The target was a PemK/MazF family toxin of a type II toxin-antitoxin system from Eubacteriales.

Target sequence: MQNELKVNQIKRGQIINVNFGECKGSVQSGVRPAVIIQNNTGNKFSPTTIVVPLTTKTKKKMPTHYKLQMDKYGFLLKDSVVLGEQIITISKNQIIDIVGEVDVIDEREIFRKVAKSIGITLPAV

Starting nanobody, numbered sequentially along the chain: QLQLVESGGGLVQPGGSLRLSCEASGFTVSDYVIAWYRQAPGKQRELVAFIRDSGSTYYADSVKGRFTISRDNAKNTVYLQMNSLRPEDTAIYYCAKFDSSEDYYYLNYWGKGTPVTVSS

Co-folded model of the target and the binder:
């Protein structure tokens, strides 16, 4: 039985690899990266967290998408797009590992994209 | 069909060096991102380093300047040269393959691991 101490110390803005289970299309035996967007009180005390996934495909421009570049974040395997409209609650047991975190500026911009996807406009920082 | 076989682990004194090998079969290592992870007792697995298909590399802060990842395409093998080893580097080290051709990137294959113990 694995010790879960490190998973219980997850924080908003971290990038994690998550096993989302079966999904349409190209998902197989691997995991998909995601950004933690849940507040840190929830991250500390809940058995679940809330994430938005990353993709390496170039997508049509969407107001809910946010780019992260591997030149800035070396832990990224490739340049990636945060899909702020794909808000997913996961169990902490779905977390495979923690690979890095975004800085405070990118974290805030990701949150703005998430808010936009649910019809909330936040002031620019 | 696909295999990753780690080797080169062992017992070493602090300040010592080891070279880990990850020999692949069933695919060409230069077509994928290949990573080294480690897991110490009672801890979650953590990323140590990876080498991209392009040849560019990434290192976790805890190992920068001490570890070097490299690739020998003729031998279809990825190496982790570990210098200036510390007791904190004690872990089972795993080689891993990422699929880089999908709509997402994802980790889809692990080796069996090779244990490294750094102790006096």
């Amino acid at each position: 039985m694995q010790n879960e101490l490190k998973v219980n110390q997850i924080k908003r803005g971290q990038i994690i690899n998550v096993n989302f289970g079966e999904c349409k299309g190209s998902v197989q035996s691997g995991v998909r990266p995601a950004v933690i967007i849940q507040n840190n009180t929830g991250n500390k005390f809940s058995p679940t967290t809330i994430v938005v996934p990353l993709t390496t495909k170039t997508k049509k421009k969407m107001p809910t998408h946010y780019k992260l570049q591997m030149d800035k974040y070396g832990f990224l395997l490739k340049d990636s797009v945060v899909l702020g409209e794909q808000i997913i609650t996961i169990s902490k047991n779905q977390i495979i590992d923690i690979v890095g975190e975004v800085d405070v500026i990118d974290e805030r911009e990701i949150f703005r994209k998430v808010a936009k996807s649910i019809g909330i406009t936040l002031p620019a920082v | 069909q696909l295999q990753l076989v780690e080797s080169g682990g062992g017992l070493v004194q602090p300040g010592g060096s080891l070279r880990l090998s990850c020999e692949a079969s069933g695919f060409t290592v230069s077509d994928y991102v290949i990573a080294w992870y480690r897991q110490a007792p009672g801890k979650q697995r953590e990323l140590v380093a990876f080498i991209r298909d392009s040849g560019s590399t990434y290192y976790a802060d805890s190992v920068k300047g001490r570890f070097t990842i490299s690739r020998d395409n003729a031998k279809n093998t990825v190496y982790l040269q570990m210098n200036s080893l510390r007791p904190e580097d004690t872990a089972i080290y795993y080689c891993a393959k990422f699929d880089s051709s999908e709509d997402y990137y994802y980790l889809n294959y692990w080796g069996k691991g090779t244990p490294v113990t750094v102790s006096s």

All structures and outcomes described here were predicted computationally, and binding was never measured.

The first variant changed binder arginine 52 to serine and leucine 107 to valine, and gave a large predicted loss. It could not be placed reliably on the target. In the parent, Arg52 of CDR2 had hydrogen bonded to the backbone of target Gly74, Leu76 and Leu77 and rested against Met70, whereas Leu107 of CDR3 had only grazed the surface. Serine was probably too short to replace those bonds, although the two mutations were not separated.

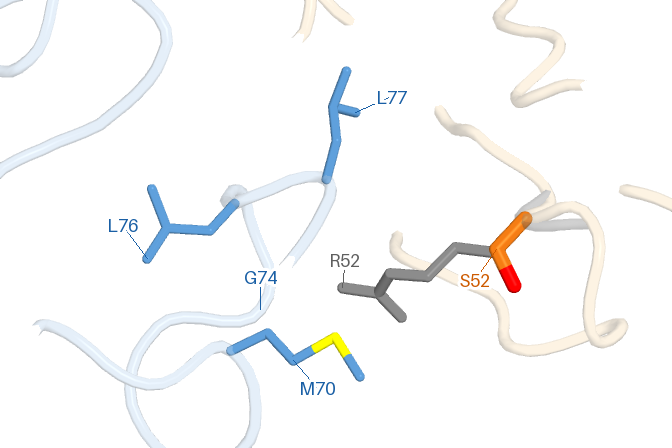
Arginine 52 to serine, superimposed on the parent pose, with the old side chain in gray, the new in orange, and target Met70, Gly74, Leu76 and Leu77 in blue. These views use one predicted model apiece and draw its polar contacts as dashes; the text goes by what most predictions agree on, which may be fewer bonds.

Mutating tyrosine 104 to methionine, leucine 107 to arginine and asparagine 108 to methionine, all in CDR3, produced a predicted gain, and this variant became the parent. In a shifted pose, Met104 kept the contact with target Arg32 and added Thr55, while Arg107 lay against target Val27 and Ser29. Met108 paired its backbone with that of target Gln28 and packed against Val31. Two loosely engaged positions had thus settled onto a target strand, which may have outweighed contacts lost elsewhere.

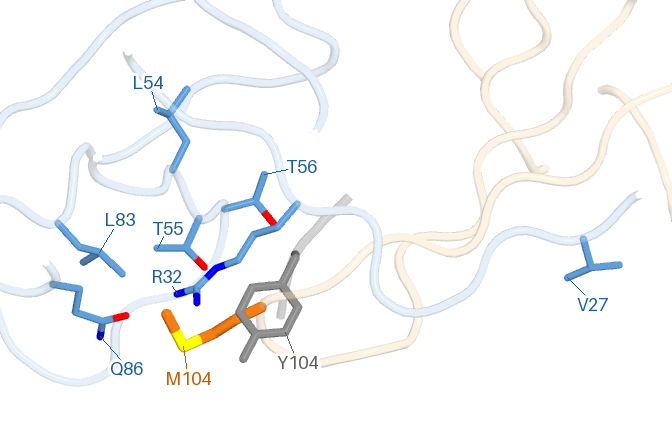
Tyrosine 104 to methionine, with target residues including Arg32, Leu54, Thr55 and Thr56.

Changing tyrosine 58 to phenylalanine and methionine 104 to leucine left the prediction essentially unchanged, and the parent was retained. Binder Phe58 covered target Gly74 and Phe75 as tyrosine had, suggesting that the hydroxyl was dispensable. Leu104 sat more loosely against target Arg32 and Thr55, perhaps offset by a new backbone hydrogen bond from binder Asp103 to that threonine.

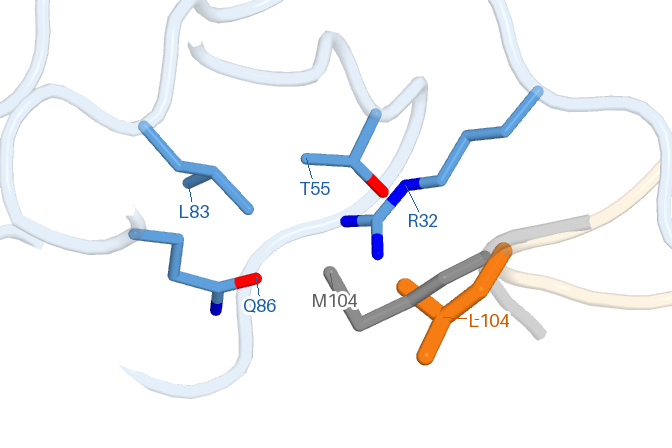
Methionine 104 to leucine, with target Arg32, Thr55, Leu83 and Gln86.

Tyrosine 58 to methionine, aspartate 103 to leucine and methionine 108 to tryptophan together caused a large predicted loss. No dependable pose emerged, so the cause remained uncertain. The binder had given up the ring that lay against target Gly74 and Phe75, and tryptophan may have been too bulky for the site beside target Gln28 and Val31.

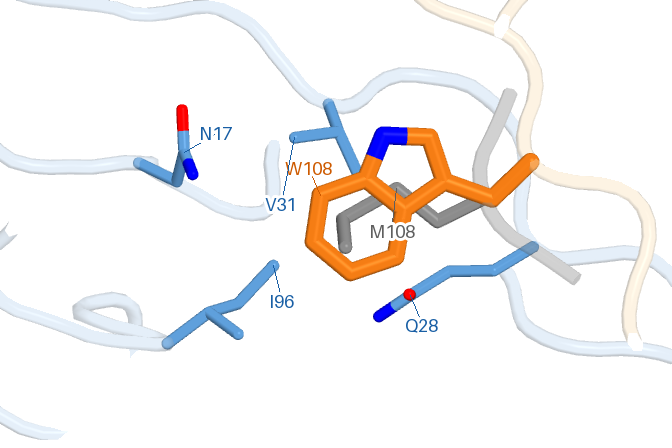
Methionine 108 to tryptophan, with target Asn17, Gln28, Val31 and Ile96.

The next variant combined valine 33 to leucine, tyrosine 106 to glycine and tyrosine 109 to valine. The predicted loss was large, and the binder's placement became unreliable. In the parent, Tyr106 had formed backbone hydrogen bonds with target Gly30 and Val31 while packing against Val31, Pro33 and Leu77. Glycine removed the ring and plausibly made this segment too flexible. Altering binder Tyr109, which had rested on target Val27, or the marginally engaged Val33 of CDR1 could also have contributed.

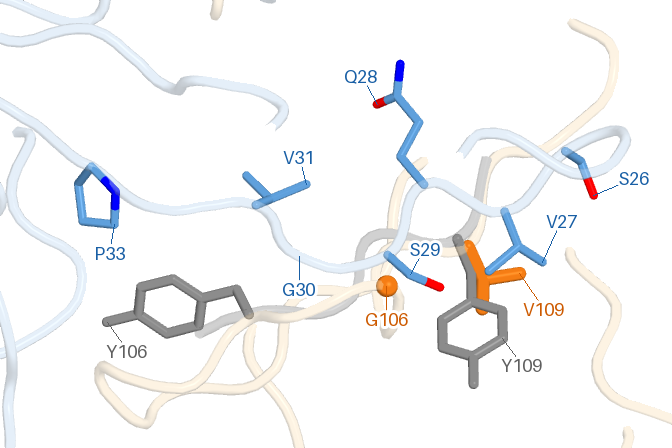
Tyrosine 106 to glycine and tyrosine 109 to valine, superimposed on the parent pose, with target Ser26 through Val31 and Pro33.

Mutation of phenylalanine 98 to threonine, methionine 104 to tyrosine and methionine 108 to alanine led to a predicted loss. Binder Thr98 still reached target Leu77, but Tyr104 made only glancing contacts, and Ala108 kept neither the backbone bond to target Gln28 nor the packing against Val31. The pose shifted, and framework Tyr37 parted from target Asp97. A longer side chain at position 108 may have helped to hold the backbone against the target strand.

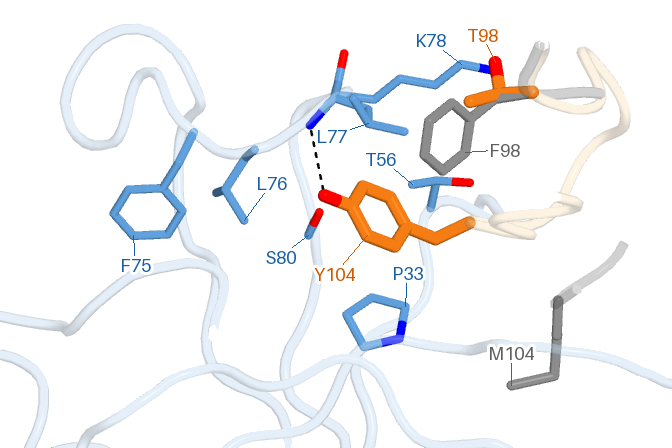
Methionine 104 to tyrosine and phenylalanine 98 to threonine, with the parent superimposed on the new pose, near target Pro33, Thr56, Leu77 and Ser80.

Methionine 104 to glutamine, paired with tyrosine 105 to asparagine, yielded a predicted gain, and both mutations were carried forward. Binder Gln104 lay among target Pro33, Thr55 and Thr56 and hydrogen bonded to Ser80, so an amide seemed to suit this hydroxyl-rich site better than a thioether. The smaller Asn105 retained target Arg32 but released Phe20 and Gly30. Binder Glu102 also acquired a backbone hydrogen bond to target Thr56. Either mutation, or both, could have been responsible.

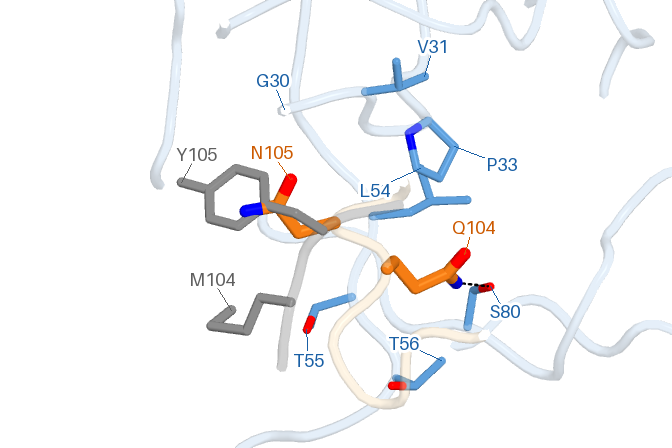
Methionine 104 to glutamine and tyrosine 105 to asparagine, with the parent superimposed on the new pose, near target Pro33, Thr55, Thr56 and Ser80.

Changing tyrosine 58 to histidine, glutamine 104 to tyrosine and asparagine 105 to tyrosine resulted in a predicted loss. The contacts did not explain it. All three binder positions kept their partners and added hydrogen bonds: His58 to the backbone of target Gly74, Tyr104 to the backbone of target Lys78, and Tyr105 to target Arg32. A more extensive interface was therefore not necessarily a more favorable one.

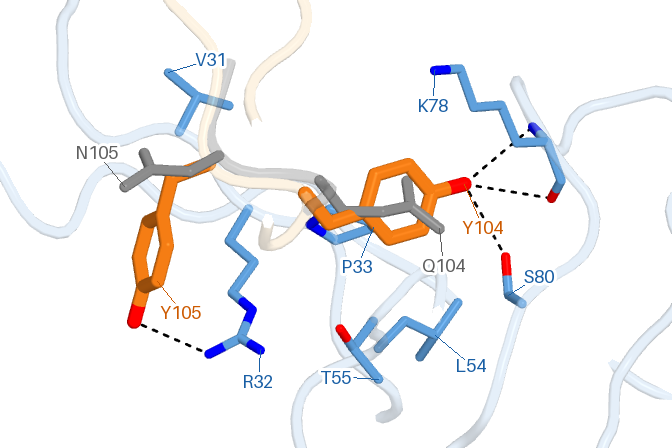
Glutamine 104 to tyrosine and asparagine 105 to tyrosine, with target residues including Arg32, Pro33, Lys78 and Ser80.

For arginine 52 to lysine, aspartate 103 to alanine and tyrosine 106 to methionine, the prediction was a large loss, with no well-defined complex. Lysine preserved the charge of binder Arg52 but lacked the guanidinium group suited to bridging the backbone of target Leu76 and Leu77. Likewise, Met106 was hydrophobic but offered no flat ring to target Pro33 and Leu77. Shape may have mattered at either site, although the change at binder Asp103, whose backbone had bonded to target Thr56, could not be excluded.

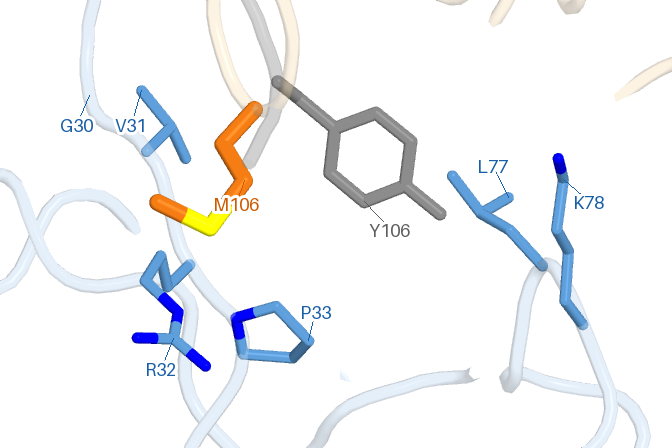
Tyrosine 106 to methionine, superimposed on the parent pose, with target residues including Gly30, Val31, Pro33 and Leu77.

The single mutation of glutamine 104 to asparagine brought a predicted gain and supplied the new parent. Shorter by one methylene group, Asn104 preserved the packing against target Pro33, Thr55 and Thr56 and the bond to Ser80, and added a hydrogen bond to the backbone of Leu54. The shorter reach apparently positioned the amide better. Elsewhere, binder Val33, Gln44 and Arg45 gained packing against target Leu77, Ile95 and Asp97, respectively.

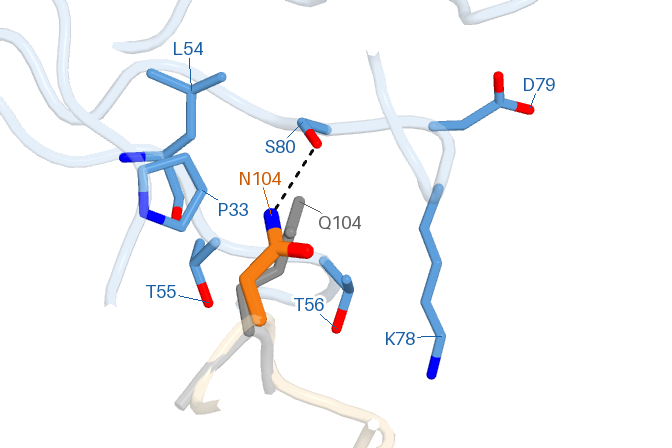
Glutamine 104 to asparagine, with target residues including Pro33, Leu54, Thr55, Thr56 and Ser80.

A variant with serine 101 to tyrosine and asparagine 105 to tyrosine showed a predicted loss. Binder position 101 exchanged its backbone hydrogen bond to target Lys78 for a bond to the backbone of target Gly30, and Tyr105 extended from target Arg32 onto Phe20 and Gly30. These additions may not have compensated for the accompanying separation of binder Val33 from target Leu77 and of binder Gln44 from target Ile95.

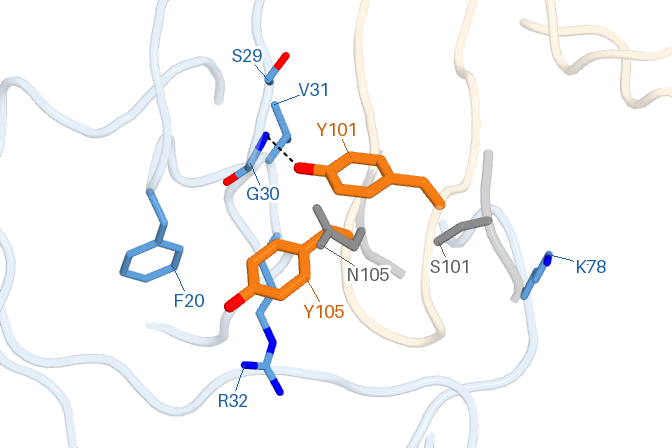
Asparagine 105 to tyrosine and serine 101 to tyrosine, with target residues including Phe20, Gly30, Arg32 and Lys78.

On its own, serine 101 to aspartate produced a large predicted loss. A carboxylate near target Lys78 might have been expected to form a salt bridge, yet Asp101 made no lasting contact and the backbone bond to that lysine disappeared. Binder Val33 and Gln44 again lost target Leu77 and Ile95. The small, neutral serine probably supported a loop conformation that aspartate did not.

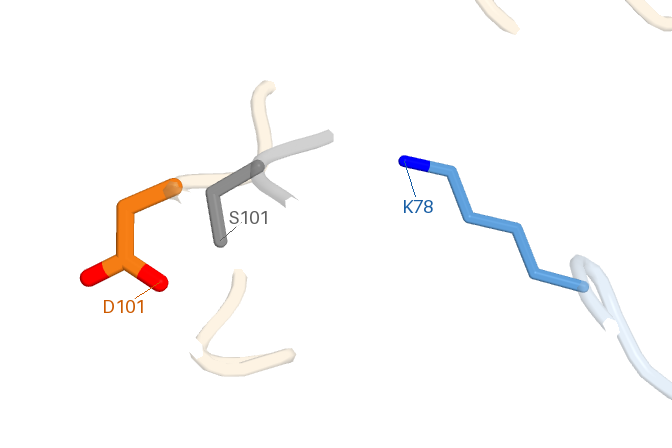
Serine 101 to aspartate, with target Lys78.

Aspartate 103 to isoleucine was then combined with arginine 107 to proline, giving a predicted loss. The nonpolar Ile103 could not reproduce the side-chain hydrogen bond to target Thr55, and Pro107 lost the contact with target Val27. Proline restricts the backbone and may have distorted the CDR3 segment running along the target strand. The pose shifted, and the framework lost contacts with target Ile95 and Asp97.

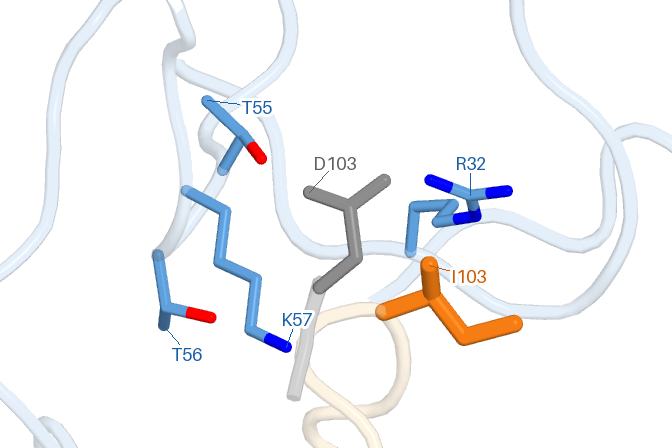
Aspartate 103 to isoleucine, with target Arg32, Thr55, Thr56 and Lys57.

Mutating serine 101 to tryptophan, glutamate 102 to tyrosine and asparagine 105 to glutamine incurred a large predicted loss. Neither new aromatic residue found a stable partner. The binder forfeited the bond from Ser101 to target Lys78, along with the backbone bond and salt bridge from Glu102 to target Thr56 and Lys57, respectively. Since Gln105 still lay against target Arg32, the missing polar contacts were the likelier cause.

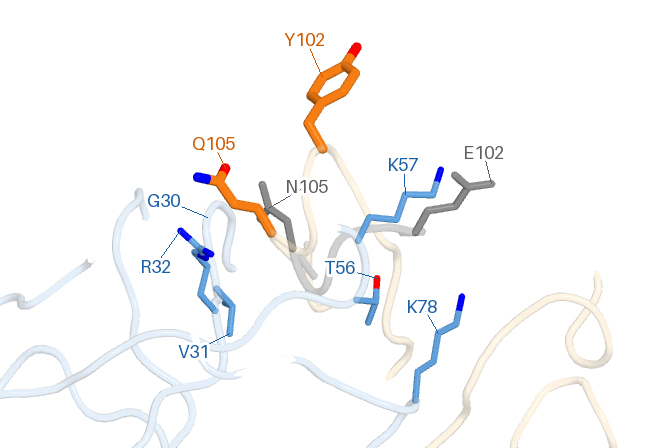
Asparagine 105 to glutamine and glutamate 102 to tyrosine, with target residues including Gly30, Arg32, Thr56 and Lys57.

With arginine 107 to histidine, methionine 108 to glycine and tyrosine 109 to phenylalanine, a large loss was predicted. In the altered pose, His107 touched target Val31 in place of Val27, while Gly108 and Phe109 had no persistent contacts. The backbone pairing with target Gln28 disappeared, as it had in the Ala108 variant, consistent with a need for a substantial side chain at this binder position.

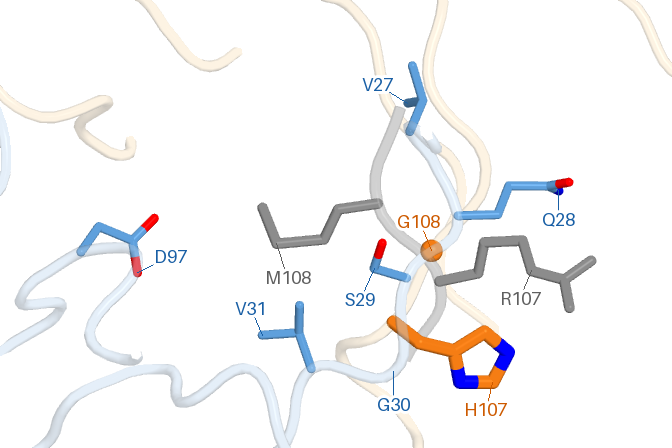
Methionine 108 to glycine and arginine 107 to histidine, with target Val27 through Val31 and Asp97.

Phenylalanine 50 to glutamate, aspartate 103 to glycine and tyrosine 106 to leucine gave a large predicted loss and left the binding mode unresolved. In the parent, Phe50 and Tyr106 had both packed against target Leu77, and against target Phe75 and Pro33, respectively. Removing both rings and introducing a charge probably suited this hydrophobic patch poorly, and Gly103 lacked the side chain that had bonded to target Thr55.

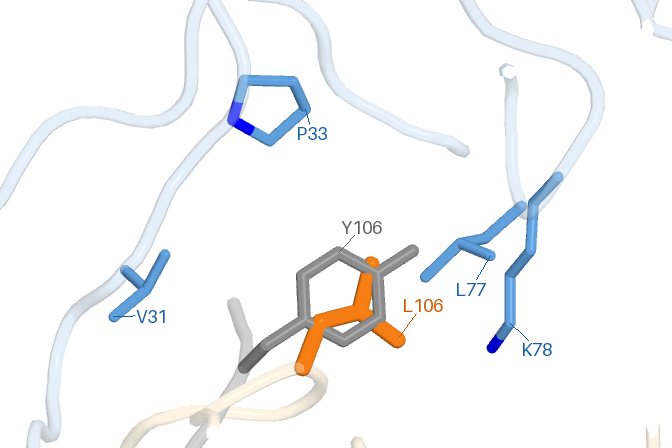
Tyrosine 106 to leucine, superimposed on the parent pose, with target Val31, Pro33, Leu77 and Lys78.

The best design overall was the parent that first carried Asn104. It differed from the start by tyrosine 104 to asparagine, tyrosine 105 to asparagine, leucine 107 to arginine and asparagine 108 to methionine. Together these amounted to a large predicted gain, with an interface modelled at moderate confidence.

Final sequence: QLQLVESGGGLVQPGGSLRLSCEASGFTVSDYVIAWYRQAPGKQRELVAFIRDSGSTYYADSVKGRFTISRDNAKNTVYLQMNSLRPEDTAIYYCAKFDSSEDNNYRMYWGKGTPVTVSS

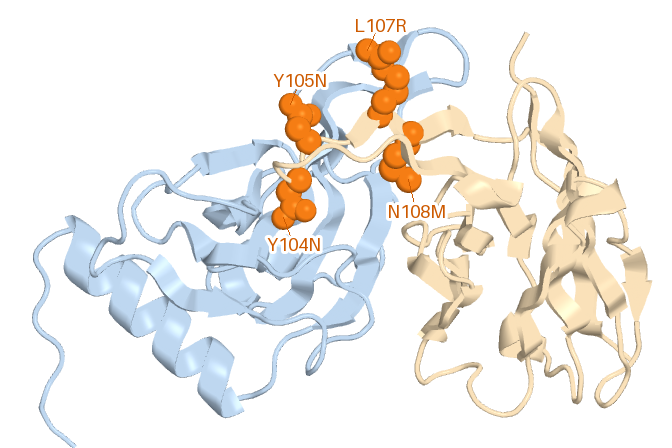
The final complex, with the target in pale blue, the binder in pale orange and the side chains that differ from the start as orange spheres.

The predictions favored a binder whose CDR3 ran along target Ser26 to Val31, held by backbone hydrogen bonds from Tyr106, Met108 and the adjoining framework Trp110, with Arg107 and Tyr109 covering target Val27. The clearest preferences, each supported by a single mutation, were a short amide at binder position 104, bonding to target Leu54 and Ser80, and serine over aspartate at 101. Combined mutations suggested a compact polar residue at 105, a long, flexible hydrophobic one at 108, and retention of the acidic Glu102 and Asp103 opposite target Lys57 and Thr55.

The favored designs also kept aromatic rings at binder positions 50, 58, 98 and 106 around target Phe75 and Leu77, an arginine at 52 to bond with that loop's backbone, and framework contacts with target Ile95 to Val99. The predictions disfavored variants with bulky rings at binder positions 101, 102 or 104, proline at 107, very small residues or tryptophan at 108, or replacements of Phe50, Arg52 or Tyr106, although each of these was seen only alongside other mutations.